Mutating a minibinder against a DUF3617 family protein

This site on the DUF3617 family protein from Parvularcula marina posed a mixed chemical problem. Its strands exposed methionine and leucine side chains among acidic and basic residues, so a partner had to cover nonpolar surface while accommodating the charges around it. All structures and binding outcomes described here were computed, and none was measured.

Target sequence: MSIFLGLLAGMTLLGQTDAGTLYARDFQGEFAPKGSCAMPTEHWVFTAREVTQGKIACQVASLSSQDGHVVVATRNCTKNGQPLPDRHYSLDLMSEDMVKVQVGETASLLQRCPTNR

Starting minibinder, 94 residues: QQQQFYQQFAEQYAEEYYEQQQENEEEYYGGGARVRIRRRRRRGRELYEFYLEAGGRRYRVRILRRYFDREFPSRSARRQFIRLLFAFARRAAQ

In the starting model, the binder's first helix lay across target M94, M98 and L109, its fourth strand met the target's L93 to S95 segment, and its second helix sat near target D92. Each variant was made from the template, meaning the best design up to that point, and compared with it. All mutations were in the binder.

Variant 1. Y6F+R42N underperformed the template in silico. R42, on strand 2, had formed a salt bridge with target E96, while Y6 in helix 1 only grazed target M94 and K100. The variant could not be placed reliably on the target. A short, neutral asparagine cannot keep that ion pair, a plausible cost, although the two mutations were not separated.

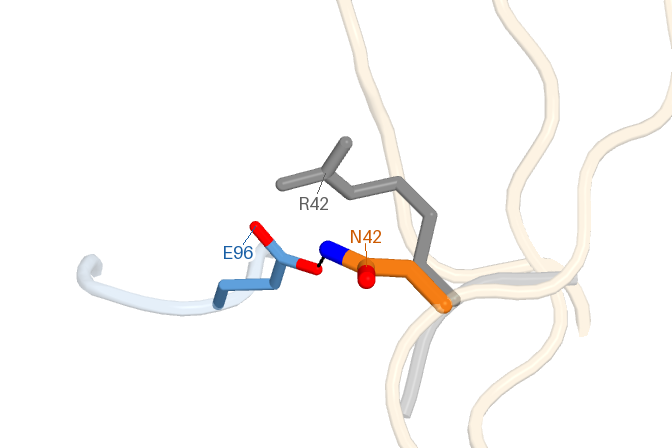
R42N beside target E96, with the old side chain in gray, the new one in orange and the target in blue. Dashes in these pictures mark polar contacts in a single prediction; the discussion ignores those that don't recur across predictions.

Variant 2. With Y13D, predicted binding was far weaker. The helix 1 tyrosine had rested against target K34, M98 and L109, and no dependable pose emerged without it. Aspartate probably failed on two counts, removing a broad ring and bringing a charge up to nonpolar side chains.

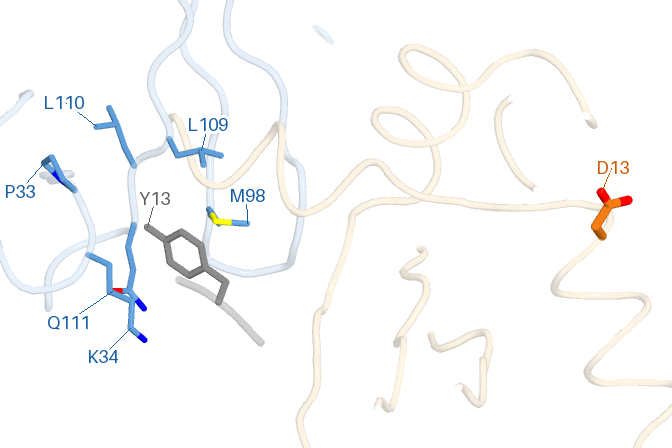
Y13D overlaid on the template's pose, near target K34, M98, L109 and Q111.

Variant 3. E25L+Y28F was predicted to bind better and became the template. Neither loop position 25 nor strand 1 position 28 held a lasting contact with the target, before or after. Elsewhere, binder L47 came to rest against target E96, and binder E71 moved near the like-charged target D92. The benefit may have been indirect, as these contacts did not clearly explain it.

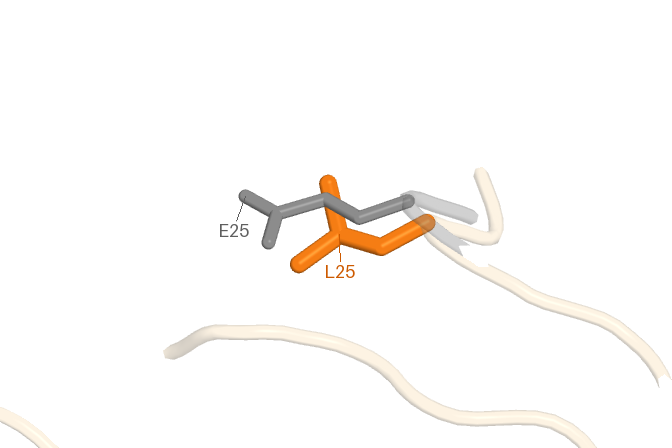
E25L, with no target residue close enough to be drawn.

Variant 4. R45S+E71F was predicted to bind far worse. R45, on strand 3, had paired with target D26 despite the nearby positive charge of target R25, and E71 in helix 2 had sat close to target D92. The variant's placement was uncertain. Losing the D26 salt bridge may have outweighed any relief of repulsion, though the bulky new phenylalanine could also have hurt.

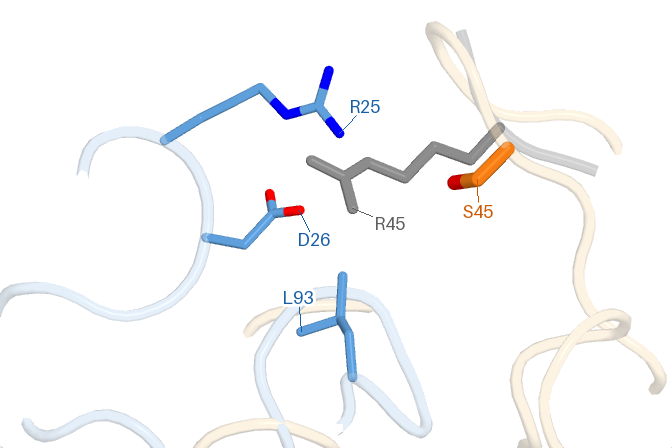
R45S overlaid on the template's pose, with target R25, D26 and L93.

Variant 5. Y13L+L64Q underperformed by a wide margin in silico. Y13 had contacted target K34, M98, L109 and Q111 and hydrogen-bonded to the K34 backbone. L64, on strand 4, had lain along target L93, M94 and S95, with a main-chain hydrogen bond to M94. No reliable pose was found, possibly because a smaller residue at 13 and a polar one at 64 weakened both nonpolar patches.

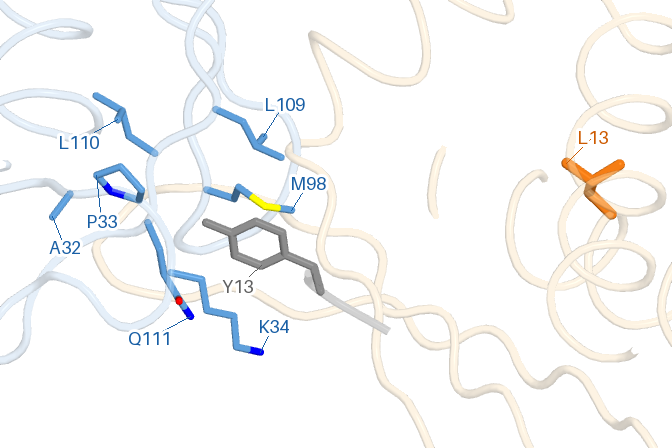
Y13L superimposed on the template's pose, among target K34, M98, L109 and Q111.

Variant 6. R75E+R78Q+F86Q outperformed the template in silico and was carried forward. All three positions lay in helix 3, where neither old nor new residues engaged the target consistently. Binder E71 no longer sat close to target D92. Less repulsion there, or the binder's lower positive charge, might have helped, but no single mutation could be credited.

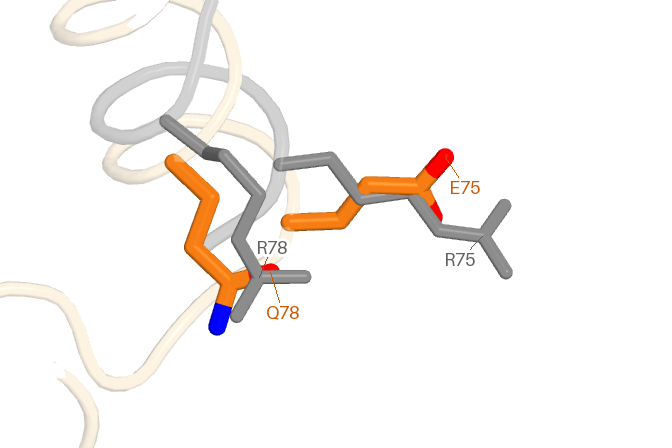
R78Q and R75E, with no target residue within drawing range.

Variant 7. For L64E+Y67R+E71F, predicted binding was much weaker. L64 had covered target L93 to S95, Y67 in helix 2 had leaned on target D92, M94 and K100, and E71 had only brushed K100. The variant had no trustworthy pose. Putting charged residues in place of two side chains that covered M94 was a likely cause.

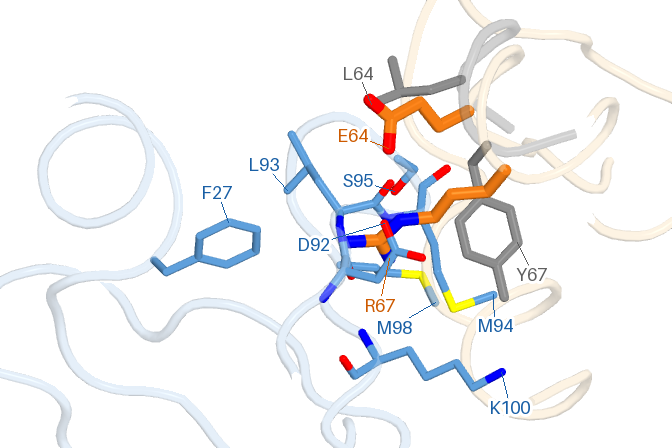
L64E and Y67R overlaid on the template's pose, with target D92, L93, M94, S95 and K100.

Variant 8. R42E+R66L heavily underperformed in silico. R42 had been paired with target E96, and R66 in helix 2 had hydrogen-bonded to the backbone of target D67 and touched target G68. The new contacts could not be established. On chemical grounds, glutamate would repel E96 and a leucine side chain could donate no hydrogen bond, so either mutation may have contributed.

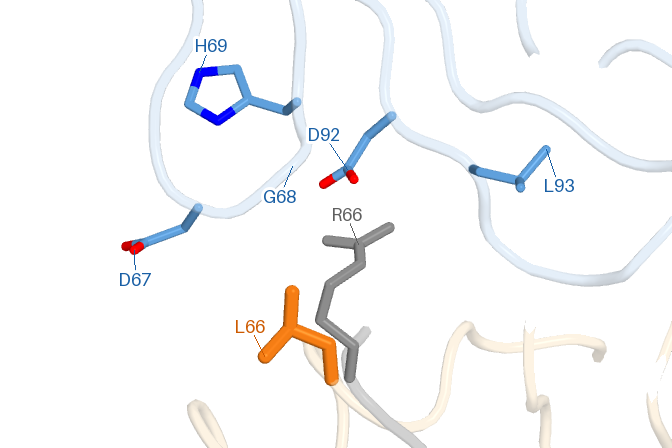
R66L superimposed on the template's pose, near target D67, G68 and H69.

Variant 9. Q21P gave stronger predicted binding and was kept in the template. This loop position made no persistent target contact as either residue, and binder R66 lost its hydrogen bond to the target D67 backbone. The contacts therefore did not account for the gain. Proline restricts backbone motion and may have steadied the loop.

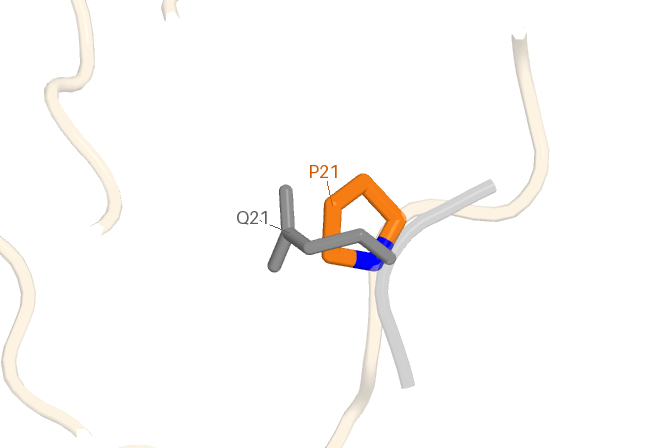
Q21P, with the old binder laid onto the new pose and no target residue near enough to show.

Variant 10. F5A+E26Q+R43K was predicted to bind much worse. F5, in helix 1, had spanned target M94, K100, A107 and L109. In the binder's loops, R43 had formed a salt bridge with target E96, and E26 had skimmed target I3 and F4. The pose shifted, and none of the new residues held a contact. Loss of the phenyl ring seemed the likeliest cause, though it was not isolated here.

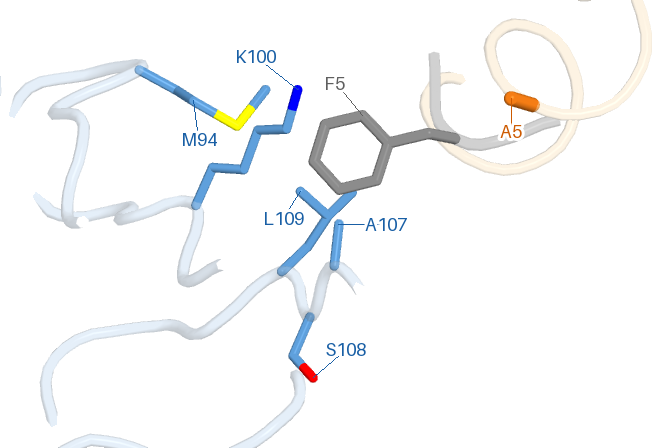
F5A facing target M94, K100, A107, S108 and L109.

Variant 11. With F5K+Y67F+E75S, predicted binding was far weaker. The binder shifted, and K5 put a positive charge near target K100 where the ring had been, probably an unfavorable exchange. F67 retained the tyrosine's contacts with target D92 and M94 but lost K100, hinting at a role for the hydroxyl. S75 gave up only a faint contact with target M1.

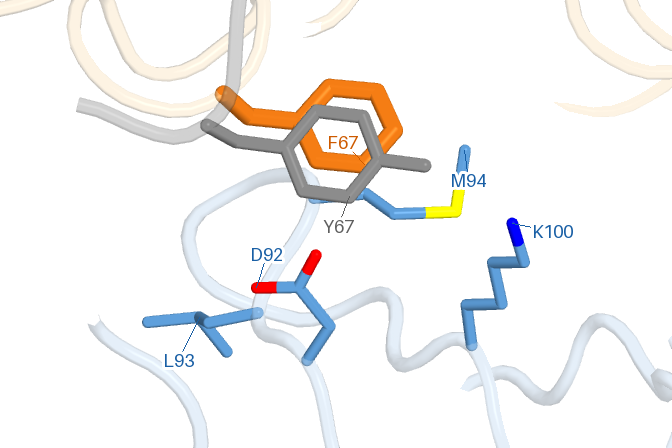
Y67F beside target D92, L93, M94 and K100.

Variant 12. Q8E+R43K+R45F was predicted to bind worse. E8 in helix 1 lost a marginal contact with target L109, and K43 only just reached target E96. F45 traded the salt bridge to target D26 for packing against target L93 and E96, while binder R66 regained its hydrogen bond to the target D67 backbone. The new contacts apparently did not make up for the lost ion pairs.

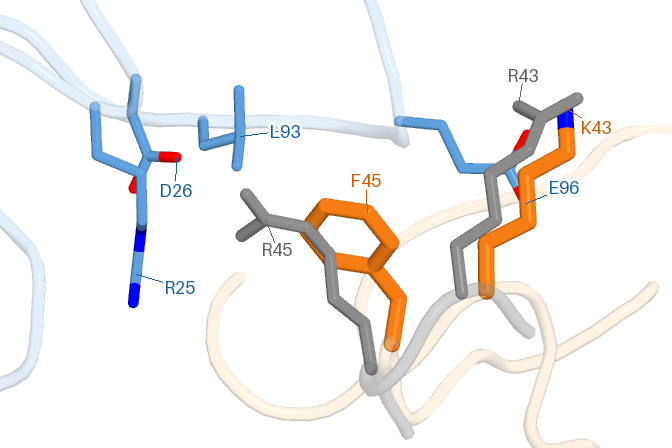
R45F and R43K with target R25, D26, L93 and E96.

Variant 13. F9M+L64F outperformed the template in silico and replaced it. F64 kept the leucine's contacts, including the main-chain hydrogen bond to target M94, and extended to target E96. M9, in helix 1, stayed on target M98 and L109 but left M94. Binder F5 gained target S108 and binder Y13 gained target D97, although binder E15 also approached that acid and binder R42 kept only its salt bridge to E96. The larger ring may have covered the target strand more fully, but its effect was not separated from that of M9.

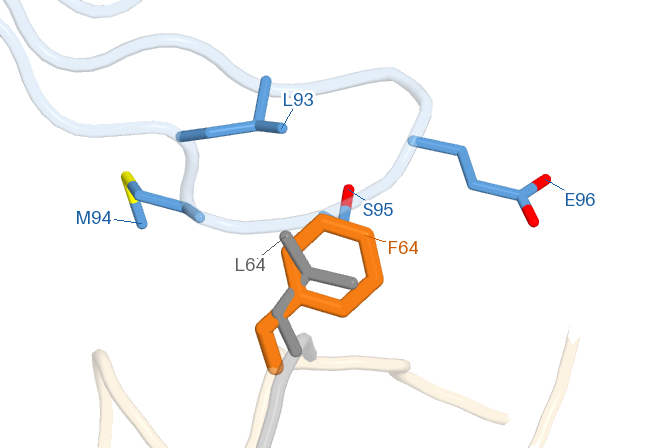
L64F along target L93, M94, S95 and E96.

Variant 14. F5M weakened predicted binding. Methionine still reached target K100 and L109 but not M94, A107 or S108, and binder Y13 lost contact with target D97 and L109. Nonpolar character alone seemed insufficient here: a flat, rigid ring probably covered this stretch of strand surface better than a narrow, flexible chain.

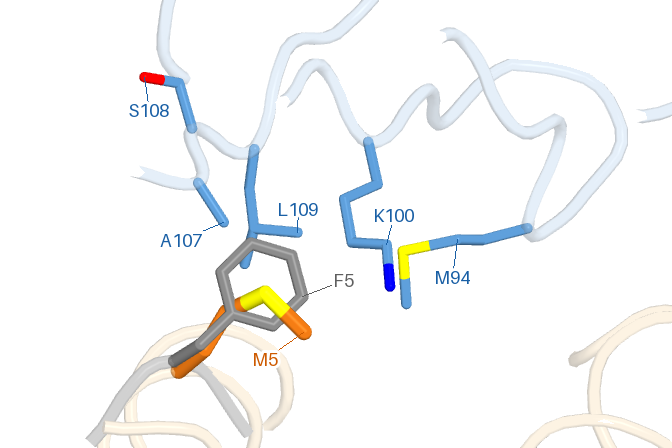
F5M against target M94, K100, A107, S108 and L109.

Variant 15. R45H+F64K markedly underperformed in silico. H45 lost the salt bridge to target D26 and found no steady replacement. K64 preserved the main-chain hydrogen bond and still lay along target L93 to S95, but no longer met E96, and binder R66 left target D67. An intact backbone pairing apparently could not offset the lost ion pair and ring.

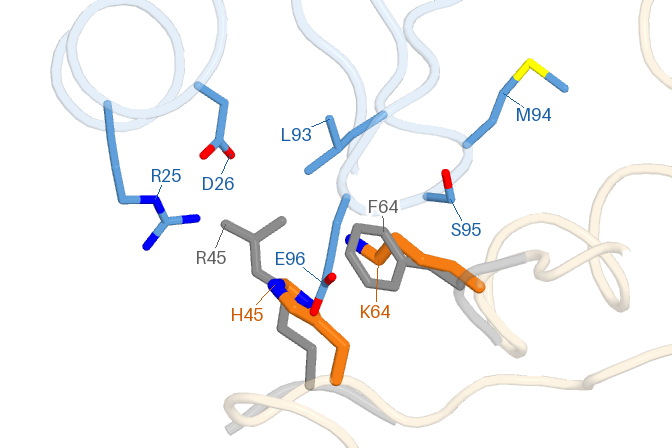
F64K and R45H near target R25, D26 and L93 to E96.

Variant 16. R70K left predicted binding about the same, and the template retained R70. At this helix 2 position, lysine maintained the salt bridge with target D92 but dropped the hydrogen bond to the target D67 backbone. That suggested the hydrogen bond added little as long as the charge pair remained.

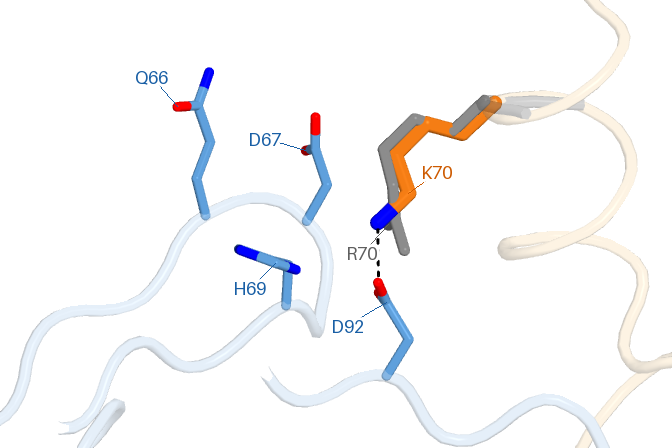
R70K with target Q66, D67, H69 and D92.

Variant 17. R42H+E71D was predicted to bind far worse. H42 touched target E96 without a salt bridge, and the shorter D71 lost the one that E71 had by then formed with target K100. The pose moved: binder R40 and R62 took over E96 from R42 and R43, binder Y6 replaced F5 on target M94, and binder Y13 left target D97. The original ion pairs may have helped hold the binder in register.

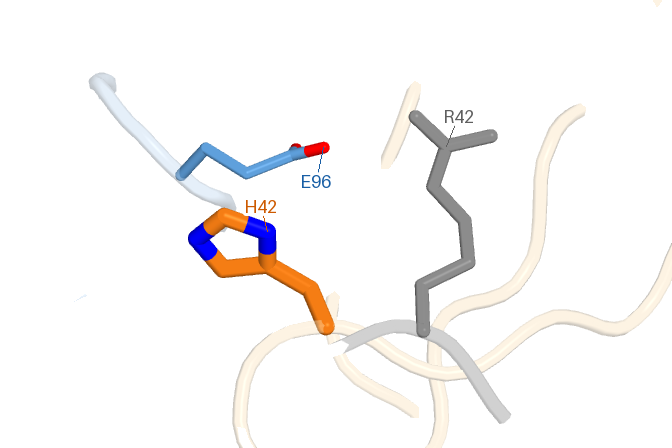
R42H next to target E96.

Variant 18. For R45F+F64L, predicted binding was much weaker. F45 again lay against target L93 and E96 instead of pairing with D26. L64 kept the main-chain hydrogen bond but fell short of E96, and binder Y13 exchanged target D97 for Q111. The drop was larger than in variant 12, which also carried R45F, consistent with a useful ring at 64, although the backgrounds differed.

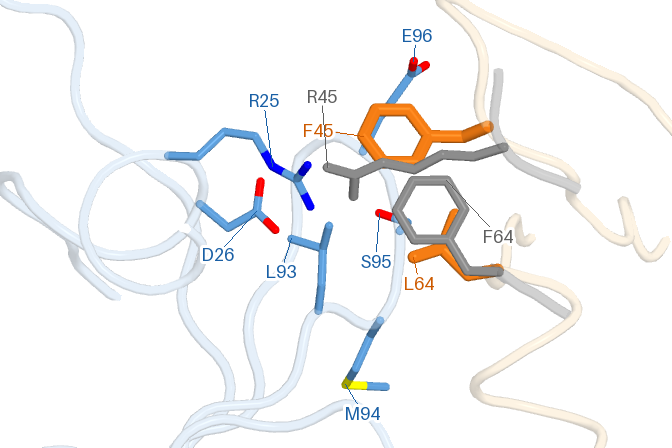
F64L and R45F beside target R25, D26 and L93 to E96.

Variant 19. R43K performed on a par with the template in silico and was not adopted. Lysine preserved the loop's salt bridge to target E96, so either basic residue appeared to serve. This pointed toward the accompanying mutations as the cause of the losses in variants 10 and 12, though those were built on an earlier template.

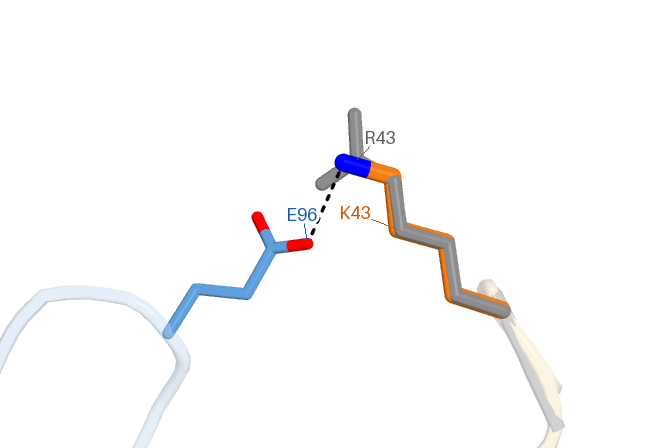
R43K next to target E96.

The best design overall was variant 13, which carried F9M+Q21P+E25L+Y28F+L64F+R75E+R78Q+F86Q. It was predicted to bind far better than the starting design, and its interface was modelled with confidence.

Final sequence: QQQQFYQQMAEQYAEEYYEQPQENLEEFYGGGARVRIRRRRRRGRELYEFYLEAGGRRYRVRIFRRYFDREFPSESAQRQFIRLLQAFARRAAQ

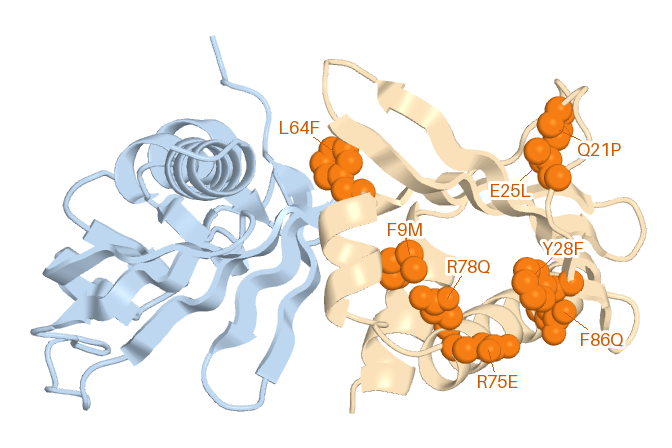
The whole final complex, with the target in pale blue, the binder in pale orange and the side chains that differ from the start as orange spheres.

The predictions favored a binder that covered the target's M94, M98 and L109 surface with large, mostly aromatic side chains. Binder F5 and Y13 did this from helix 1, supported by M9, while Y67 lay over target M94 and hydrogen-bonded to target K100. Binder F64, introduced together with M9, combined side-chain packing with a main-chain hydrogen bond to the target strand. Further gains came from mutations away from the interface, for reasons the contacts left unclear.

Around that center, the predictions favored long, complementary charged residues: binder R42 and R43 at target E96, R45 at target D26, R70 at target D92, and E71 at target K100. Lysine served about equally at 43 or 70, whereas every variant that replaced R42, R45 or E71 did worse, always alongside other mutations. The models argued against smaller or charged residues at the aromatic positions, and against trading the surrounding salt bridges for nonpolar contact.